# Designing a minibinder for the aromatic face of a cold shock protein

The site on this putative cold shock protein from Piroplasmida mixes exposed aromatic rings with lysines, an arginine and aspartates, on a surface of strands and loops. A binder has to cover the rings without leaving the neighbouring charged groups stranded away from water or pressed against a like charge. All structures and binding effects here are model predictions, and experiments might show otherwise.

Target sequence: MTRLNGVCKWFNNKKGYGFITLENGEDVFVHQSEIYADGFRSLHENEKVELEVIMDNNRKKAIHVTGPNGTHVTGTNSHYGRNDNDKFNDGYNRY

The starting design, a 92-residue minibinder: MSIEEKIFKVREKFLKASEGELKDVINEYMDVLDEAIEKRDDYLLKLQIDVGFELADNELLDAIFYQLENSPKVSEEVKEYFRKKGYEYINQ

Here is the predicted structure of the unmutated complex.
């Protein structure tokens, strides 16, 4: 499968989906289930990602969405992979 | 306000939206779709599909498609309604 580069156009955390703009300018649908994240599966606006695209009923969707070089995405959780916030709980900031 | 009234209200917002506003209007459109899904109201879902194809925005149509396909409360009849209109739209 061909890995593509893209940038998150927008992502709705409550609904669990959004769109990624590919290098060719096309926007492709992404569902949270396809996001490789450490914790809450989300993307933040303008986040750089790598992905693959498949077709379903003539509509594109993103699969296997990662950060650059196959890393976890950054997302909208301010505690990506760590509890370095204030006080005692601060590794886990969820919507 | 009824779901039908909300459908037409968000349609009007979409027609008047600037490019920078489309994300928020799409999300509002999808909130209304989620209400119709919760009601399991095939008539309202088909109405909202018709309005979606009238608006003809690719991001909106993709959002509608995948939400319908992934929702267990949505009948196969409604899913096929979207698929058929989508095929006709692309080939017309």
């Amino acid at each position: 499968m061909t890995r593509l580069n893209g940038v998150c156009k927008w992502f709705n955390n409550k609904k669990g989906y959004g769109f990624i703009t590919l290098e060719n300018g096309e926007d492709v649908f992404v569902h949270q289930s396809e996001i490789y994240a450490d914790g809450f599966r989300s993307l933040h606006e303008n986040e750089k990602v790598e992905l693959e695209v498949i077709m379903d009923n003539n509509r594109k969707k993103a699969i296997h969405v990662t950060g650059p070089n196959g890393t976890h995405v950054t997302g909208t959780n301010s505690h990506y992979g760590r509890n370095d916030n204030d006080k005692f709980n601060d590794g886990y900031n969820r919507y | 306000m009824s779901i039908e009234e909300k459908i037409f209200k968000v349609r009007e917002k979409f027609l008047k939206a600037s490019e920078g506003e489309l994300k928020d209007v799409i999300n509002e459109y999808m909130d209304v779709l989620d209400e119709a899904i919760e009601k399991r109201d095939d008539y309202l879902l088909k109405l909202q599909i018709d309005v979606g194809f009238e608006l003809a925005d690719n991001e909106l149509l993709d959002a509608i498609f995948y939400q319908l396909e992934n929702s267990p409360k949505v009948s196969e009849e409604v899913k096929e309604y979207f698929r058929k209109k989508g095929y006709e739209y692309i080939n017309q």

The binder meets the site with helices 2, 4 and 5. Every change is made in the binder, and each candidate is built on and compared with the template, the best design up to that point.

## Helices 2 and 4 along the aromatic face

The first candidate carries E38D, which shortens an acidic helix 2 residue that has no lasting contact with the target. In its presence, predicted binding appears unaffected, and the template stays. The aspartate makes no steady contact either, so the target probably has little means of telling the two apart.

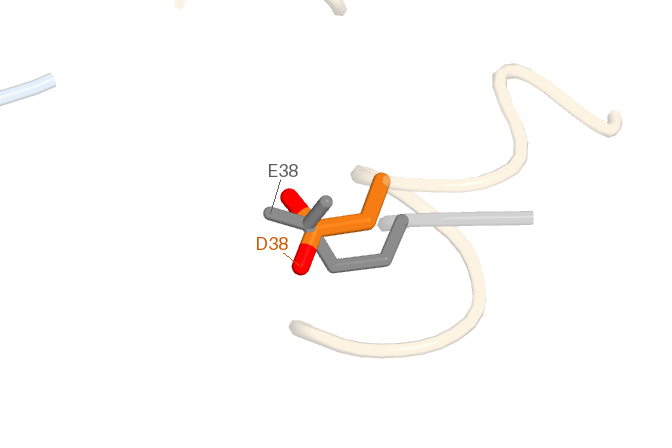
E38D, with no target residue near enough to draw; in the close-ups the old side chain is gray, the new one orange and target residues blue. These views use one predicted model apiece and draw its polar contacts as dashes; some don't hold up in repeat predictions, and the text doesn't count them.

The next candidate combines D31W and L61W. D31, on helix 2, forms a salt bridge with target K15, while L61, on helix 4, grazes target R59. The predicted call: much worse. The model cannot place this binder reliably. Losing the charge partner of K15 could be responsible, as could the bulk of either tryptophan.

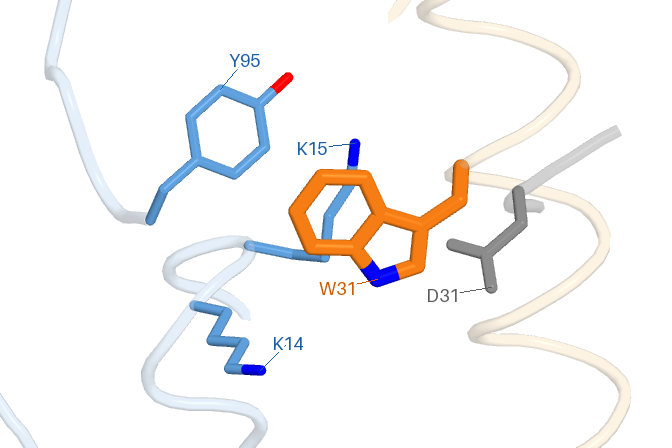
D31W, shown with target K14, K15 and Y95.

M30W replaces a helix 2 methionine lying against target K15 and Y17, and Q67I replaces a helix 4 glutamine with no steady target contact. Given both, the binder will likely bind far more weakly. No dependable binding mode emerges. A rigid indole may not fit where flexible methionine does, although Q67I could also contribute.

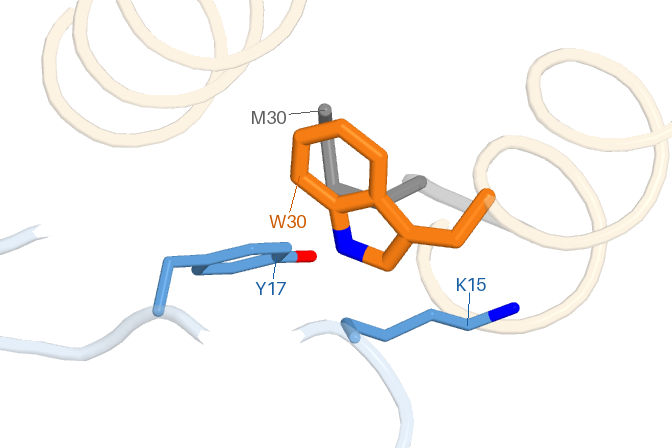
M30W beside target K15 and Y17.

I26L and D31E are both conservative changes on helix 2, where I26 rests on target W10 and D31 pairs with target K15. In their presence, modelled binding appears diminished, and the binder's placement becomes uncertain. Hydrophobicity and charge are preserved, which suggests that branching or reach matters at one or both positions.

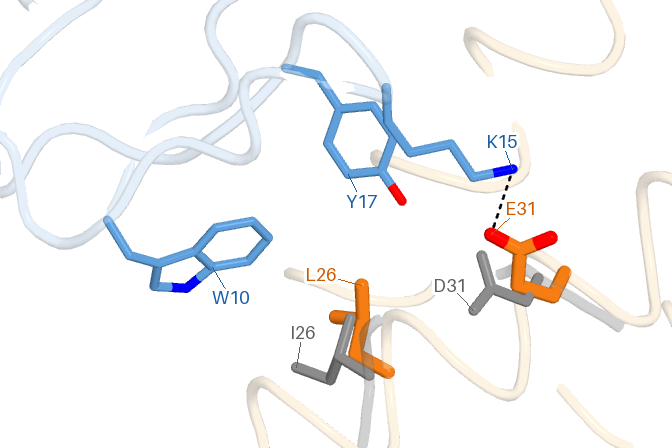
D31E and I26L, with target W10, K15 and Y17.

D34E lengthens another helix 2 partner in a salt bridge with target K15. It comes with F65I, which removes a helix 4 ring lying against target D56, N57 and R59. The computed call: much worse, with no trustworthy complex. Isoleucine may cover that loop poorly, or glutamate may misplace the charge; this pair cannot distinguish the two.

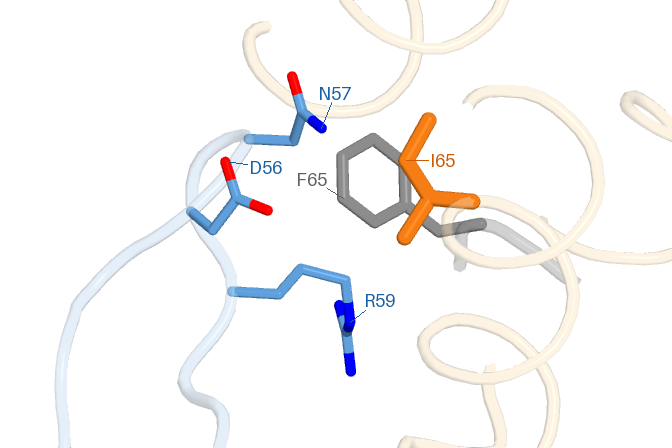
F65I next to target D56, N57 and R59.

I26V trims the side chain on target W10, while D62L replaces a helix 4 aspartate that touches target F19 and forms a salt bridge with target R59. If the binder is given these changes, it will likely bind much worse. Its position on the target is unresolved. Leucine is close to aspartate in shape but cannot pair with arginine, a plausible cost alongside any thinner coverage of W10.

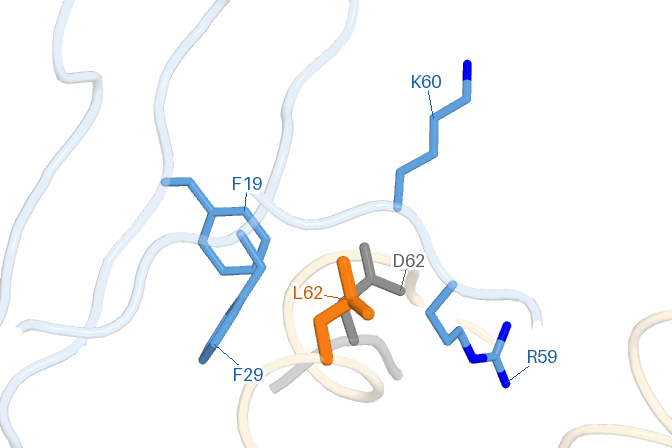
D62L among target F19, F29, R59 and K60.

K23L is paired with D31E, again at the bridge to target K15. K23, on helix 2, lies against target W10 and forms a salt bridge with target E45. With both present, predicted binding appears greatly diminished, and the model settles on no clear arrangement. Leucine gives up the charge that meets E45, but D31E appears in both this setback and an earlier one, so it is also suspect.

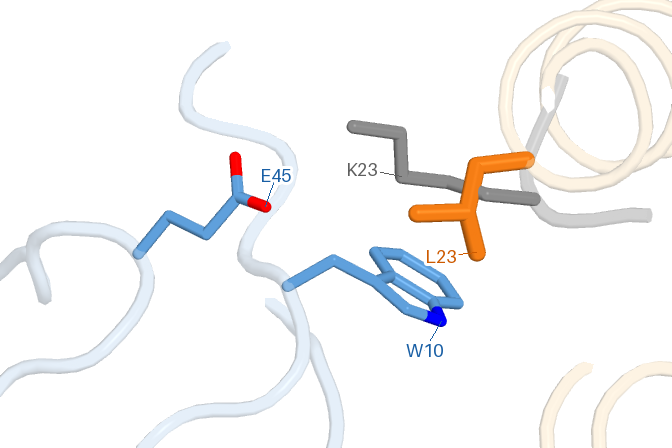
K23L with target W10 and E45.

## The polar partners of target N12 and R59

N27D alone converts a helix 2 amide, hydrogen-bonded to target N12, into an acid. The predicted call: worse. The complex is too uncertain for new contacts to be read. Aspartate keeps the size of asparagine but adds a charge and cannot donate a side-chain hydrogen bond, so the position seems to prefer a neutral amide.

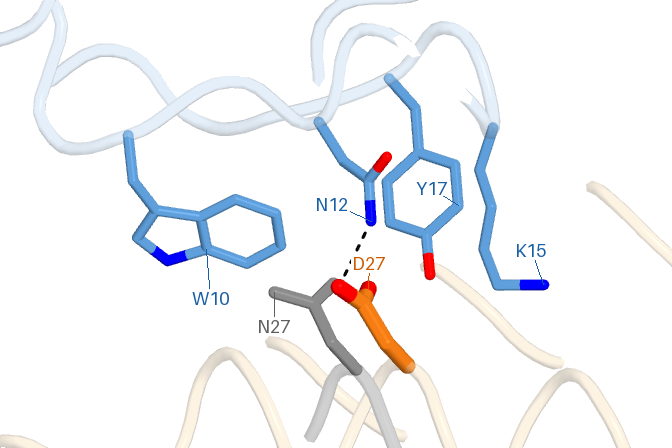
N27D amid target W10, N12, K15 and Y17.

D62R, also alone, reverses the charge of the residue that touches target F19 and pairs with target R59. Given this change, the binder will likely bind far worse. No credible docking results. A long cation now replaces the short anion that faced R59, so repulsion and crowding are both probable. The template is still the starting design.

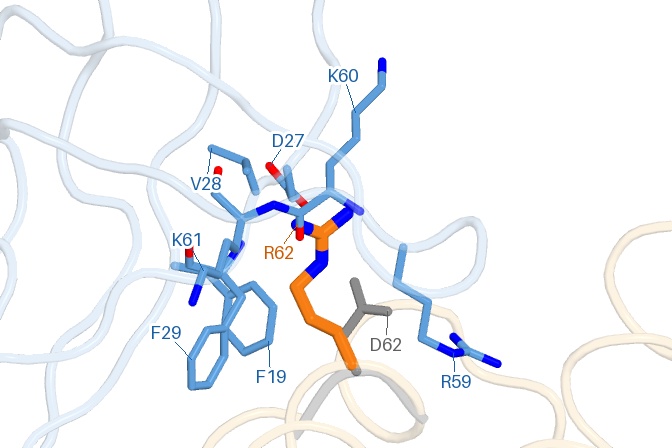
D62R laid onto the earlier design's pose, with target F19, D27, V28, F29, R59, K60 and K61.

## Helices 4 and 5, from the strands to the loop

Y89F removes the hydroxyl from a helix 5 tyrosine that has no steady contact with the target. In its presence, predicted binding appears greatly enhanced, and this candidate becomes the template. F89 makes no steady contact either, so the interface does not explain the gain. Better packing within the binder is one possibility.

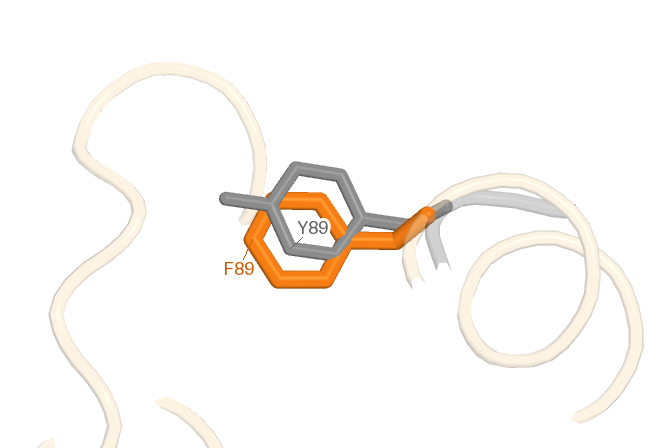
Y89F, with no target residue close enough to be drawn.

E59Q and I90V come together. On helix 4, E59 lies against target K9 and F19, forms a salt bridge with K9 and hydrogen-bonds to target W10, but it also sits close to the like charge of target D27. On helix 5, I90 touches target N58. The predicted call: better, and both changes join Y89F in the template.

Q59 gives up the salt bridge, keeps the W10 bond and the F19 packing, and now hydrogen-bonds to target D27. V90 only brushes target N58. Turning a repulsion into a hydrogen bond is an attractive explanation, though neither change is tested alone.

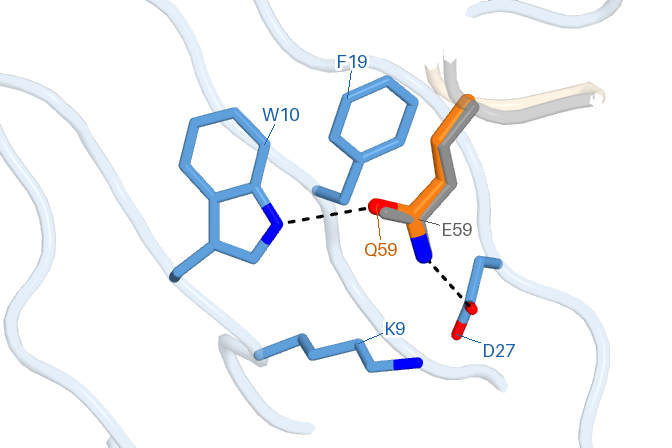
E59Q with target K9, W10, F19 and D27.

Q59K replaces that glutamine, with its bonds to target W10 and D27 and its contact with target F19. D62S accompanies it, removing the aspartate that now touches target F19 and F29 while pairing with target R59. If the binder is given both, it will likely bind much worse. The model finds no convincing placement. Lysine might pair with D27 but would also approach target K9. Loss of the acid at 62 is common to this setback and those with leucine and arginine there.

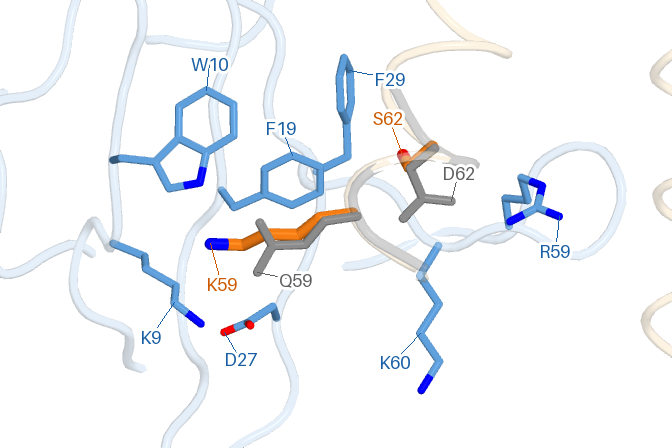
D62S and Q59K laid onto the earlier design's pose, with target K9, W10, F19, D27, F29, R59 and K60.

N58L and F82L both border target R59: binder N58 on helix 4 just reaches it, and F82 on helix 5 rests against it. In their presence, computed binding appears sharply diminished.

L58 still only grazes the arginine, and L82 has no steady target contact. Binder F65 leaves target D56 and N57, and binder Y66 loses its bond to the R59 backbone. Y66 gains packing and a hydrogen bond with target H31, and binder K23 regains its bridge to target E45, but these evidently do not compensate. One or both leucines may unsettle the fit around the loop.

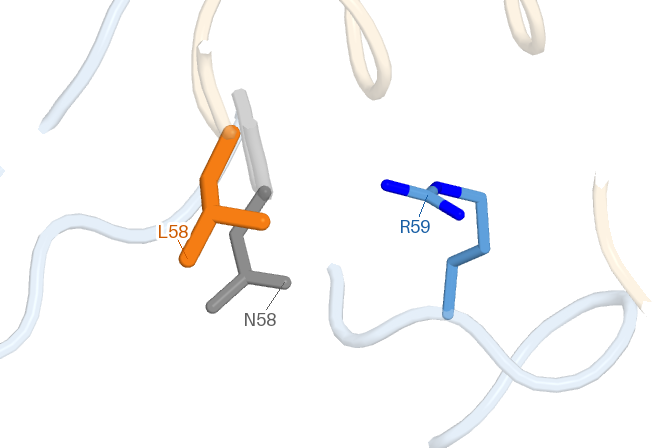
N58L beside target R59.

G86N adds a side chain at a helix 5 glycine that only skims target R59. The predicted call: better, and G86N is carried into the template.

N86 hydrogen-bonds to the backbone of target N57 and to target R59, and also packs against the arginine. Binder N58 gains a hydrogen bond to R59, and Y66 engages target H31. In exchange, Y66 loses its R59 backbone bond and its contact with target K61, and F82 leaves R59. The amide probably helps by filling a gap with a group suited to this polar loop.

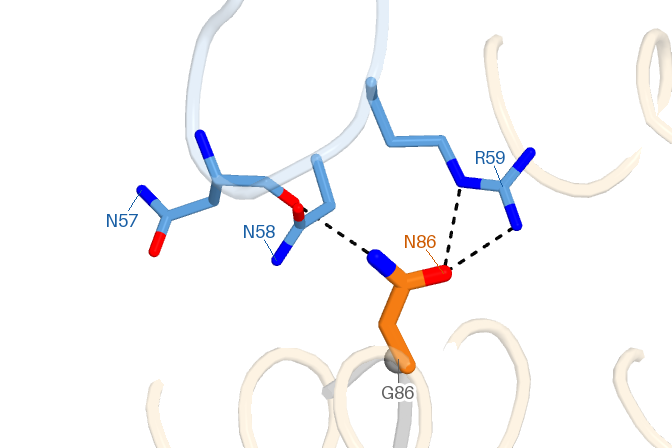
G86N with target N57, N58 and R59.

## The contact face of helix 4

Q59H puts an imidazole where glutamine bonds to target W10 and D27 and touches target F19. Given this change, the binder will likely bind no differently, so the template keeps glutamine. H59 packs against F19 and D27 and retains the D27 hydrogen bond. The bond to W10 is gone, which suggests it is dispensable.

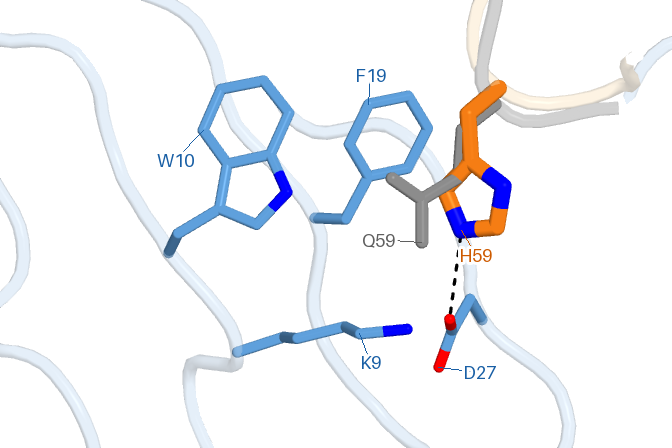
Q59H among target K9, W10, F19 and D27.

Q59L offers a nonpolar side chain to the same target residues, W10, F19 and D27. In its presence, predicted binding appears unaffected, and glutamine again stays. L59 lies against target K9, F19 and D27 without hydrogen bonds. Packing can apparently stand in for polar contacts here, so any benefit from E59Q may owe more to removing the negative charge than to the new bond.

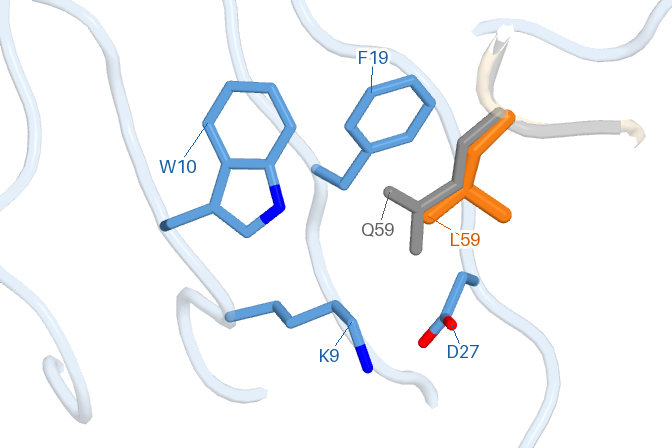
Q59L among target K9, W10, F19 and D27.

A63K replaces a small side chain that sits against target Y17. The computed call: much worse. The binder no longer takes up a well-defined position. A methyl group probably lets helix 4 lie close to the aromatic surface, where lysine would need both room and water for its charge.

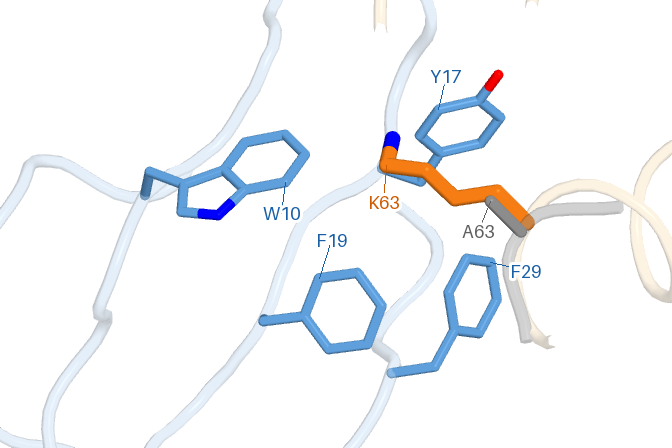
A63K with target W10, Y17, F19 and F29.

F65M exchanges the ring lying against target D56, N57 and R59 for a flexible chain. If the binder is given F65M, it will likely bind about as well, and phenylalanine is retained. M65 keeps N57 and R59 but not D56. Binder N58 gains a backbone hydrogen bond with target R59, while V90 loses touch with target N58. An aromatic ring therefore seems unnecessary, although the earlier isoleucine, tested only with D34E, leaves open which other shapes fit.

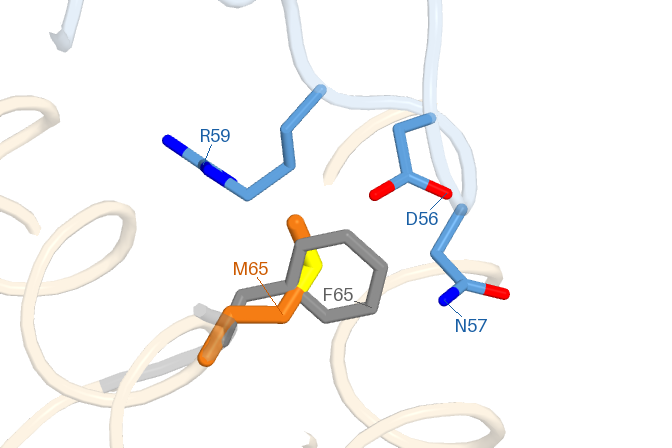
F65M next to target D56, N57 and R59.

## The complete interface

The best design carries E59Q, G86N, Y89F and I90V. It is predicted to bind far better than the starting design, with a confidently modelled interface.

Final sequence: MSIEEKIFKVREKFLKASEGELKDVINEYMDVLDEAIEKRDDYLLKLQIDVGFELADNQLLDAIFYQLENSPKVSEEVKEYFRKKNYEFVNQ

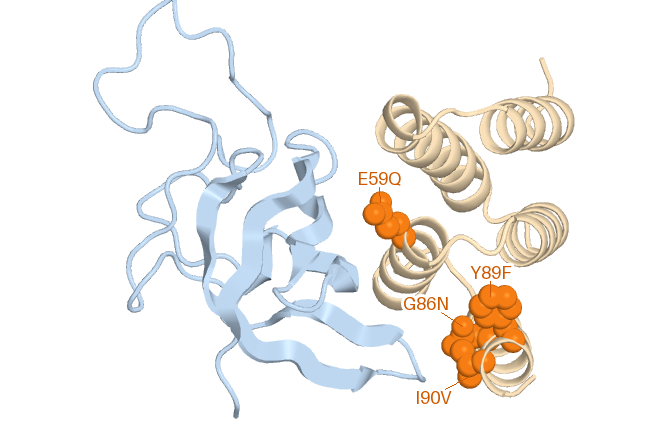
The final complex, with the target pale blue, the binder pale orange and the side chains that differ from the start as orange spheres.

Over the target's aromatic face, the predictions favor close, modestly sized side chains. Binder K23, I26 and N27 cover target W10, with the neutral amide of N27 bonding to target N12. Alanine at 63 meets target Y17, and Y66 meets target F29 and H31. Target K15 is held by binder M30, D31 and D34. Candidates altering 23, 26, 30, 31 or 34 all fare worse, but always with a second change, so keeping these residues is a precaution.

Around target R59, the predictions favor aspartate at binder 62, asparagine at 86, and phenylalanine or methionine at 65. Near target D27, they favor an uncharged residue at binder 59, where glutamine, histidine and leucine perform alike. They also favor phenylalanine over tyrosine at 89, away from the contacts. The clearest things to avoid in the binder are an acid at 27, arginine at 62 and lysine at 63, each of which weakens predicted binding on its own.